The target was a secretion system C-terminal sorting domain-containing protein. Its site centred on a group of β-strands and an adjoining loop, where exposed hydrophobic side chains lay beside basic ones.

Target sequence: MKHLYLILLFFISTMAFSQQKTSAGEIEGLSVYPNPVTNGKVFIKTKDNSPKKIMIFDVFGGSLLETTILGSELNLGNLDAGVYMIRIFEKDKVATRKLIVK

Starting sequence of the 93-residue minibinder: GPQDDEQEFQETLIDAAMDQAEELAKLLAKIKKKKKKKKKKKKGGGDAEARLLEKLMKLAALLQRLMQQQPGNAKVRIILDFVYFLLFVLFFG

Computed backbone of the complex, before any changes:
């Protein structure tokens, strides 16, 4: 019985350590919404709320939009309905998210 | 670091490729249902099939490249096999 507790505690400790999995340069508080996007407008919020460079790609690697936003609002213009990727650069950090346009 | 950023991009790309394959499967199903209901065949339906074929072939090419970069990635292989199945259904279903 004592050995089970020790094994469980050891396992819990390793899980907590492993749970610090970050995408490199994780942008704190990053939220991209709504997703799916239905009216051509998406909001990109971060803890720092600093200027952000935004790149949008189709699945095939084609760059469709590249812009810098000072606030949180991004207008997608006339992107067709589909599956996209959005890459967000803030300060020296970068994140990638899937974006669905309806 | 830069290596972790690239890994996140590749993982997101694989997830996006899976969603793209699902959307193309839905489109294929709609095209097949529309043909089943029509009494007469029209050439206009061929344009939708041609666009679907092009997208499926592009997606297969992407997934083939990803398999070369990540030979042990079972998720990429499963998605690629699904895309091959959709291509088979498009031509022979």
């Amino acid at each position: 019985m004592k050995h089970l507790y020790l094994i469980l505690l050891f396992f819990i400790s390793t899980m907590a350590f492993s749970q610090q999995k970050t995408s490199a340069g994780e942008i704190e508080g990053l939220s991209v919404y709504p997703n799916p996007v239905t009216n051509g407008k998406v909001f990109i919020k971060t803890k720092d709320n600093s200027p952000k460079k935004i790149m949008i790609f189709d699945v095939f690697g084609g760059s469709l939009l590249e812009t810098t936003i000072l606030g949180s609002e991004l207008n997608l213009g006339n992107l067709d309905a589909g599956v996209y990727m959005i890459r967000i650069f803030e300060k020296d950090k970068v994140a990638t998210r899937k974006l669905i346009v309806k | 670091g830069p290596q972790d950023d690239e890994q996140e991009f590749q993982e997101t790309l694989i997830d996006a490729a899976m969603d793209q394959a699902e959307e193309l499967a839905k489109l294929l199903a709609k095209i097949k249902k529309k043909k089943k209901k029509k009494k007469k065949k029209k050439k206009g339906g061929g344009d939708a099939e041609a666009r679907l074929l092009e997208k499926l072939m592009k997606l297969a090419a992407l997934l083939q490249r990803l398999m070369q970069q990540q030979p042990g990635n079972a998720k990429v292989r499963i998605i690629l096999d699904f895309v091959y199945f959709l291509l088979f259904v498009l031509f022979f279903g």

All structures and binding effects were computed rather than measured, and may be mistaken.

Initially, the binder's first helix lay across the strands, setting F9, T12 and L13 around target M85 and pairing E8 and D19 with target R97 and K98. Its second helix met the target loop at V59 and F60. Each mutant was made from, and compared with, the best binder so far, termed the incumbent.

The first change, D15L, replaced a first-helix aspartate that grazed target K98. Binding was evaluated for this mutant and was predicted to suffer. The leucine found no lasting partner, so the change probably sacrificed a favourable charge near the lysine without burying hydrophobic surface in return.

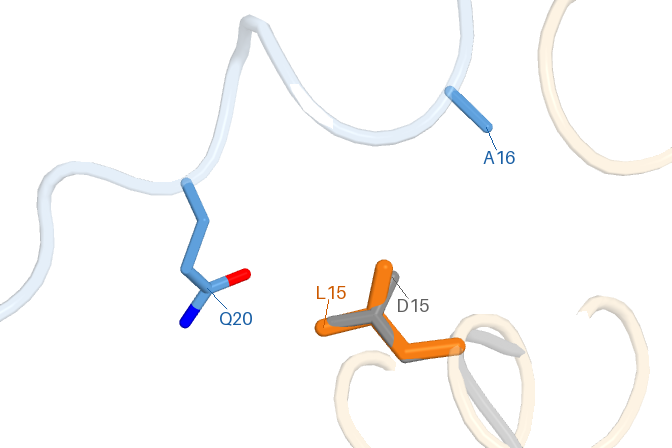
D15L near target A16 and Q20, with the old binder overlaid on the new pose, the old side chain gray, the new one orange and target residues blue. Only one of the repeated predictions is pictured each time, with dashes for its possible hydrogen bonds; only those that persist from model to model count as bonds in the text.

E8D shortened a glutamate that lay against target T96, hydrogen-bonded to its backbone and formed a salt bridge with target R97, while L62K replaced a second-helix leucine resting on target V59. With these changes, predicted affinity fell sharply. D8 only brushed target T96, and K62 only brushed target V59 and F60. Aspartate plausibly lacked the necessary reach, and lysine may have suited the hydrophobic loop poorly, but their effects were not separated.

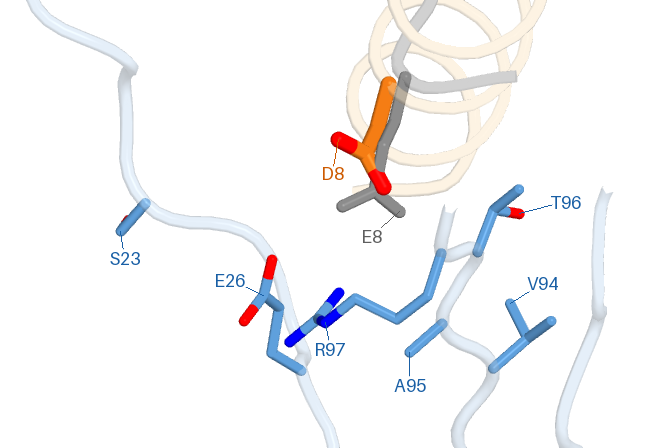
E8D with target S23, E26, V94, A95, T96 and R97.

In the first helix, E11D altered a residue with no stable target contact, and A17L enlarged one that just reached target V59. The binder ended up binding better in the model, and this mutant became the incumbent. D11 remained free, whereas L17 packed against target V59. Binder F9 also gained target T96, while binder L62 lost target V59. Fuller coverage of the valine by leucine was a likely reason, although A17L was not tested alone.

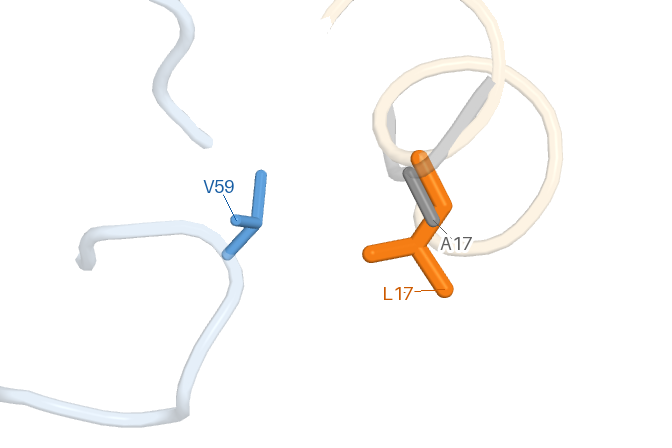
A17L beside target V59.

A16D and K58L replaced an alanine lying against target K98 and a second-helix lysine lying against target F60. Under this pair, computed affinity moved steeply downward. The binder could not be placed reliably, leaving its new contacts unknown. Aspartate may have fitted badly in the close space occupied by alanine, even with a lysine nearby, but either change could have been responsible.

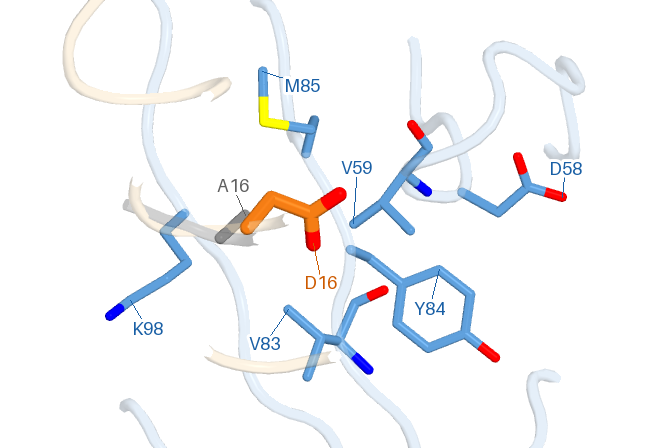
A16D overlaid on the earlier pose, among target V59, V83, M85 and K98.

F9L removed a ring that contacted target M85, R87 and T96, and D15E lengthened an aspartate now salt-bridged to target K98. The expected effect was weaker binding. L9 kept target M85 and R87 but lost T96, E15 scarcely reached the lysine, and binder E6 lost a salt bridge to target R87. Both reduced packing and poorer charge pairing may have contributed.

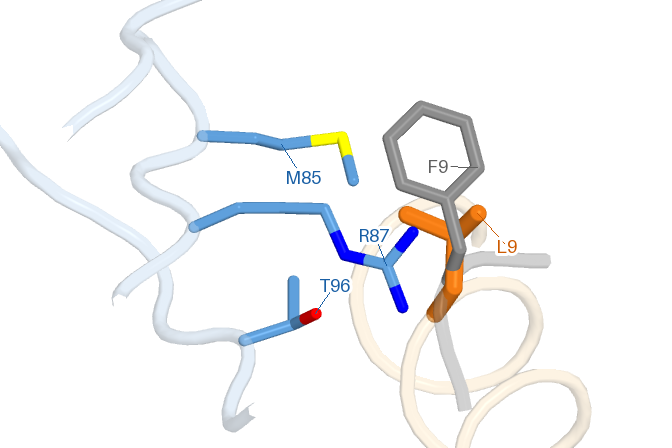
F9L with target M85, R87 and T96.

The next mutant combined F9H, L17Y, D19M and K58I. On the target, the phenylalanine had touched M85, R87 and T96, the leucine V59, the aspartate V83 and K98, and the lysine F60. When binding was evaluated, the combination was predicted to hurt it badly. No dependable arrangement of the complex emerged. More polar groups at two hydrophobic contacts and the removal of a salt bridge were all possible causes.

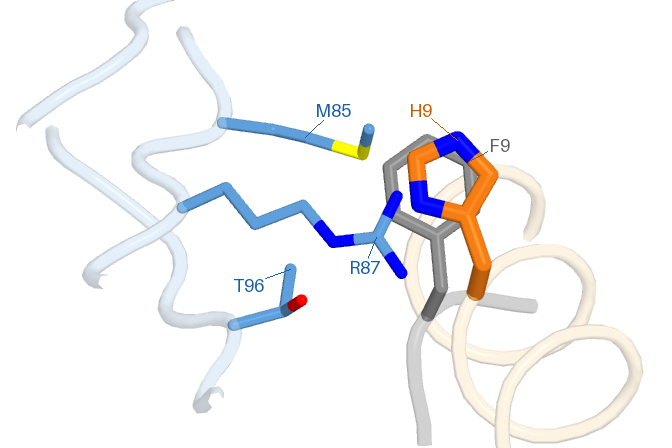
F9H with target M85, R87 and T96.

F9W enlarged the same ring, while D15Q, A16L and D19Q altered three residues around target K98, two of them its salt-bridge partners. With these four changes, modelled affinity dropped greatly. The binding geometry was again uncertain. Neutralising both acids and adding bulk beside them could have disrupted the fit around the lysine, so tryptophan itself could not be judged.

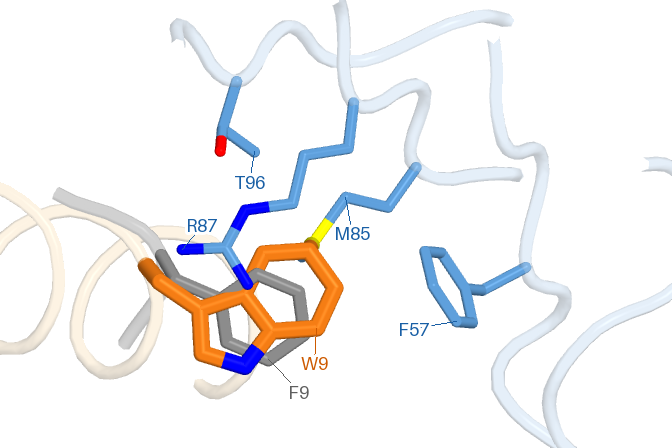
F9W among target F57, M85, R87 and T96.

L59F enlarged a second-helix leucine that lightly touched target F60. As for this mutant, it ended up binding far worse in the prediction. F59 made no persistent target contact, and the binder shifted, bringing its D15 against target K98. These contacts did not explain so large a loss; the ring may have disturbed packing between the binder's own helices.

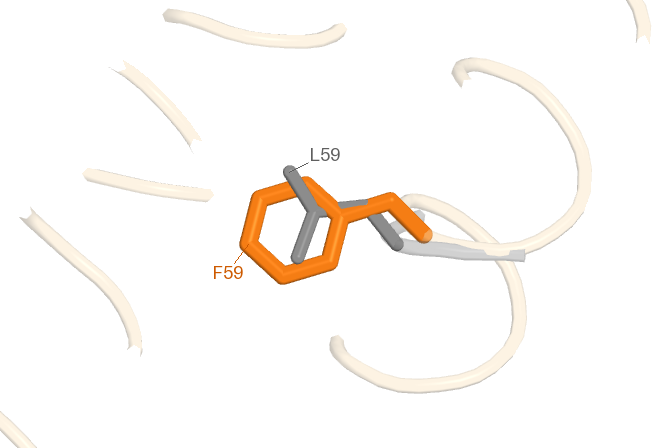
L59F with the old binder overlaid on the new pose and no target residue near enough to draw.

L13Q put an amide in place of a first-helix leucine that contacted target V59 and M85. Under this change, predicted affinity moved upward, making the mutant the incumbent. The binder repositioned, and Q13 kept the packing against target M85 while hydrogen-bonding to the backbone of target V59. Glutamine apparently suited this boundary because its methylene groups could cover methionine while its tip satisfied a polar group of the loop.

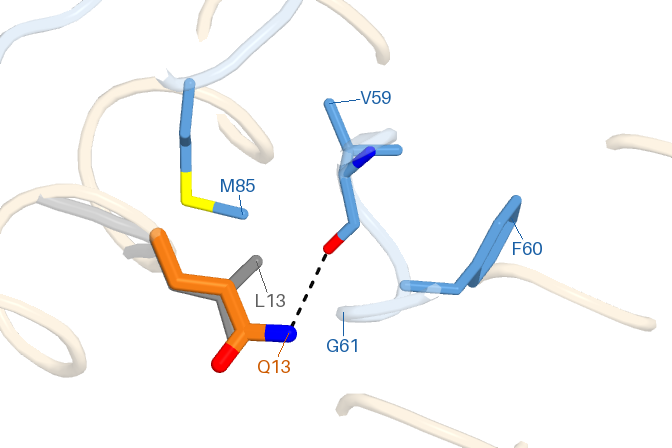
L13Q near target V59, F60, G61 and M85, with the old binder overlaid on the new pose.

D11E, A29V, K58R and F85H spanned all three helices. Binder A29 and K58 had rested on target Y5 and F60, respectively, while D11 had grazed target T22, and F85 target L4 and I7. The predicted effect was that binding became neither stronger nor weaker, and the incumbent stayed. R58 retained target F60, the other three lost their contacts, and binder T12 left target M85. Those lost contacts perhaps mattered little, unless opposing effects cancelled.

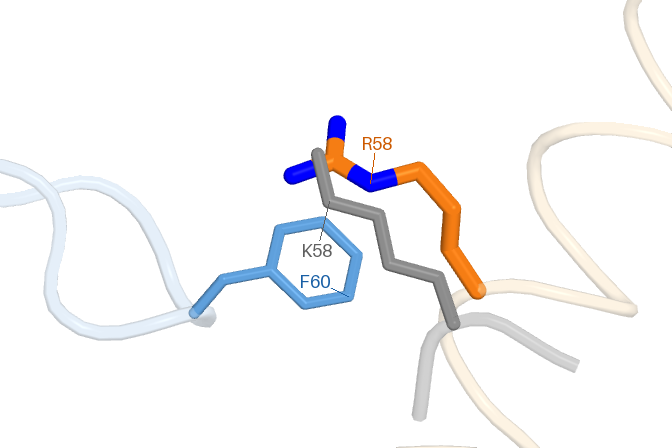
K58R beside target F60.

In the first helix, E6Y replaced a glutamate salt-bridged to target R87, and A25V an alanine without a regular partner. Evaluation predicted that the pair hurt binding. Neither new side chain engaged the target steadily. Loss of the charge pair was the simplest explanation, although β-branched valine could also have destabilised the helix.

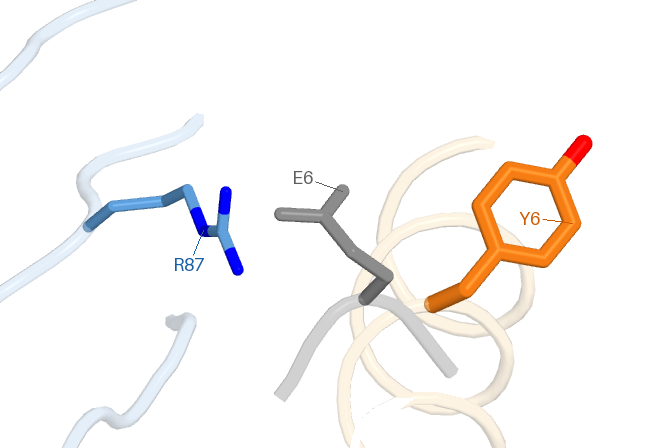
E6Y beside target R87.

D19T, Q20F, E22V and A25G were clustered along the first helix. D19 had contacted target V83 and salt-bridged to target K98; Q20 had skimmed target V59 and V83, and E22 target I12; A25 had no stable contact. With these changes, computed affinity rose, and all four passed into a new incumbent. T19 kept target V83 and hydrogen-bonded to target K98, F20 covered target V59 and F60, V22 met M15 in a target helix, and G25 grazed target L8. Binder D15 gained packing and a salt bridge with target K98, and binder G1 a backbone hydrogen bond to target E26. The group probably extended hydrophobic burial while keeping the lysine paired, but no single change could be credited.

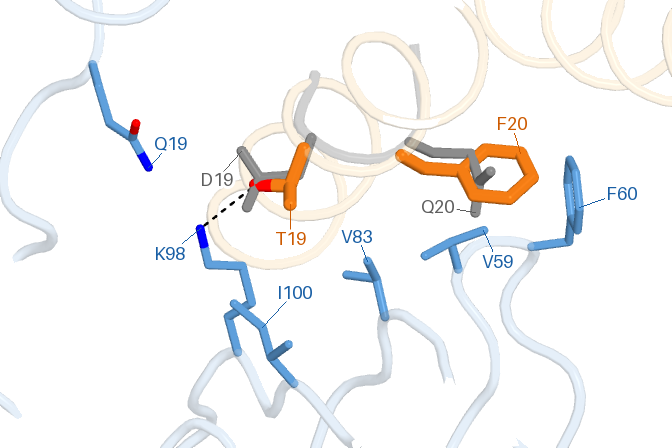
D19T and Q20F with target Q19, V59, F60, V83, K98 and I100.

F20Y added a hydroxyl to the ring on target V59 and F60, and K58R replaced the lysine on target F60. The binder ended up, by prediction, binding about as well as before, and neither change was kept. Both new residues preserved their contacts, suggesting that the loop accepted either aromatic ring and either long basic side chain.

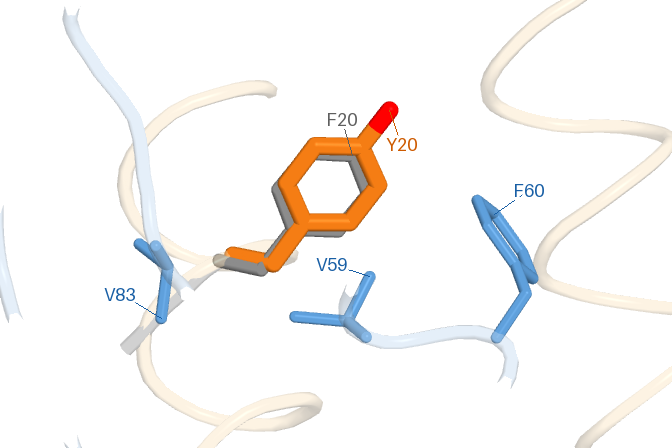
F20Y with target V59, F60 and V83.

K58R was then made alone, at the same contact with target F60. Under this change, modelled affinity did not move appreciably, and the incumbent stood. R58 still lay against the ring, although the binder shifted, its G1 and D5 leaving target E26 and its M18 leaving target M15. Arginine and lysine presumably offered the ring similar surfaces.

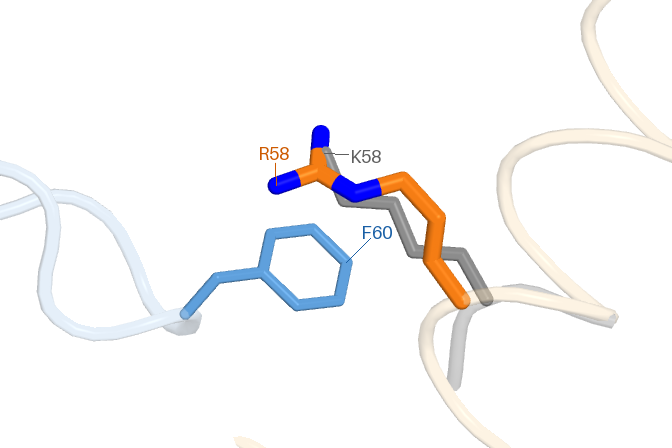
K58R with target F60.

D5E, L17F, A29F and K32W each enlarged a first-helix residue. D5 had contacted target V94 and made a backbone hydrogen bond to target R87, close to the like charge of target E26. L17 had rested on target V59, A29 had grazed target L8, and K32 had no steady partner. The expected effect was that binding weakened. E5 and F17 kept the packing and hydrogen bonding of their predecessors, F29 and W32 made no lasting contact, and binder G1 lost target E26. The extra bulk seemingly bought nothing, though the contacts left the cause unclear.

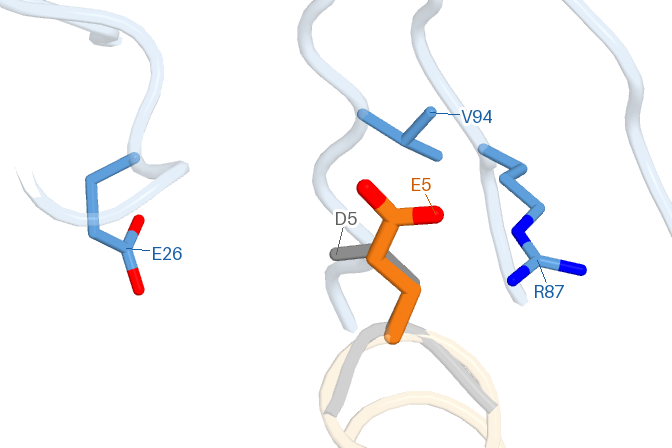
D5E with target E26, R87 and V94.

I78R replaced a third-helix isoleucine in marginal contact with target M15 and S18. Binding was evaluated, and the change was predicted neither to help nor to hurt, so it was not retained. R78 found no stable partner, while binder G1 and V89 lost target E26 and L4, respectively. These peripheral contacts appeared to contribute little.

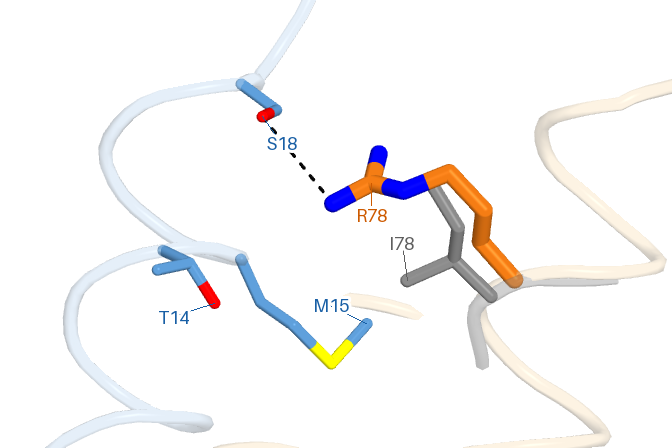
I78R near target T14, M15 and S18.

E6R, F9I, D15E and A16R altered the glutamate paired with target R87, the ring on target F57, M85, R87 and T96, and two residues against target K98. With this set, predicted affinity fell steeply. No reliable placement was obtained from which to read contacts. Arginines facing basic target residues were plausibly repelled, and crowding at binder position 16 or loss of the ring may have added to the cost.

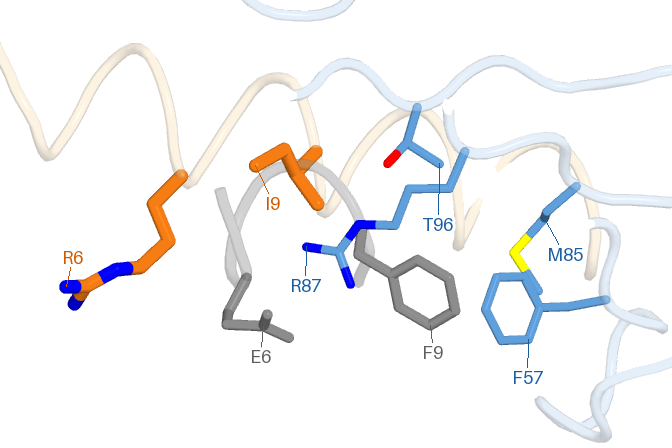
F9I and E6R overlaid on the earlier pose, with target F57, M85, R87 and T96.

E6S and Q13Y replaced the partner of target R87 and the glutamine on target V59 and M85, while I79L and L86Y altered third-helix residues that grazed target M15 and L8. This mutant ended up binding worse in the model. Y13 retained the hydrogen bond and packed against target V59 and M85, but the other three had no stable contacts. The binder shifted, gaining packing on target A24 and M85 while its G1 and D5 lost their backbone hydrogen bonds. As with E6Y, removal of the salt bridge was a likely contributor, though never isolated.

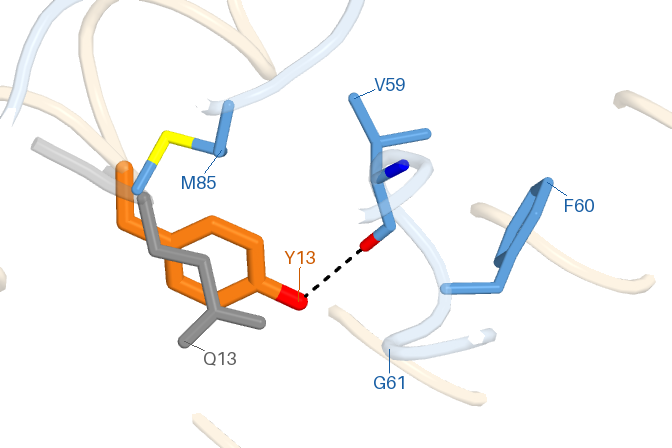
Q13Y with target V59, F60, G61 and M85.

The best design overall therefore carried E11D, L13Q, A17L, D19T, Q20F, E22V and A25G. It was predicted to bind far better than the starting design, through a confidently modelled interface.

Final sequence: GPQDDEQEFQDTQIDALMTFAVELGKLLAKIKKKKKKKKKKKKGGGDAEARLLEKLMKLAALLQRLMQQQPGNAKVRIILDFVYFLLFVLFFG

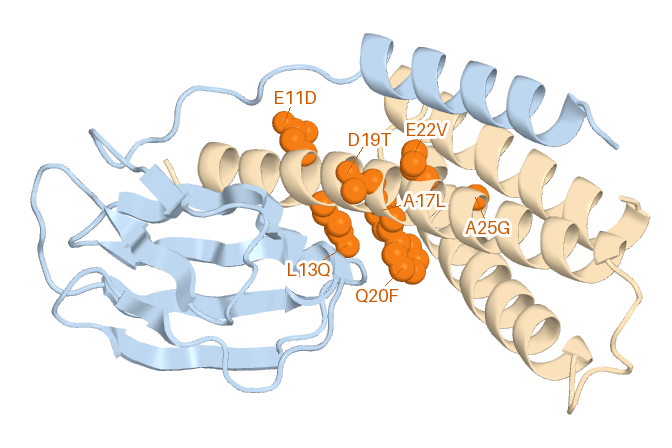
The whole final complex, with the target pale blue, the binder pale orange and side chains that differ from the start as orange spheres.

Taken together, the predictions favoured a first helix that matched both the basic and the hydrophobic features of the site. Binder E6, E8 and D15 supplied acids for target R87, R97 and K98, with a small A16 and a hydrogen-bonding T19 beside that lysine. Phenylalanine at binder position 9 covered the strands around target M85, and glutamine at 13, the only improvement isolated as a single change, reached the loop backbone. Hydrophobic residues at binder positions 17, 20 and 22 covered target V59, F60 and M15, while binder F82, F85 and V89 lay along the target helix. Tyrosine at 20 and arginine at 58 were tolerated. The predictions disfavoured leucine at 15 and phenylalanine at 59 and, on the less direct evidence of combined changes, removing or shortening the acids at 6 and 8, replacing the ring at 9, enlarging position 16 or placing a charge at 62.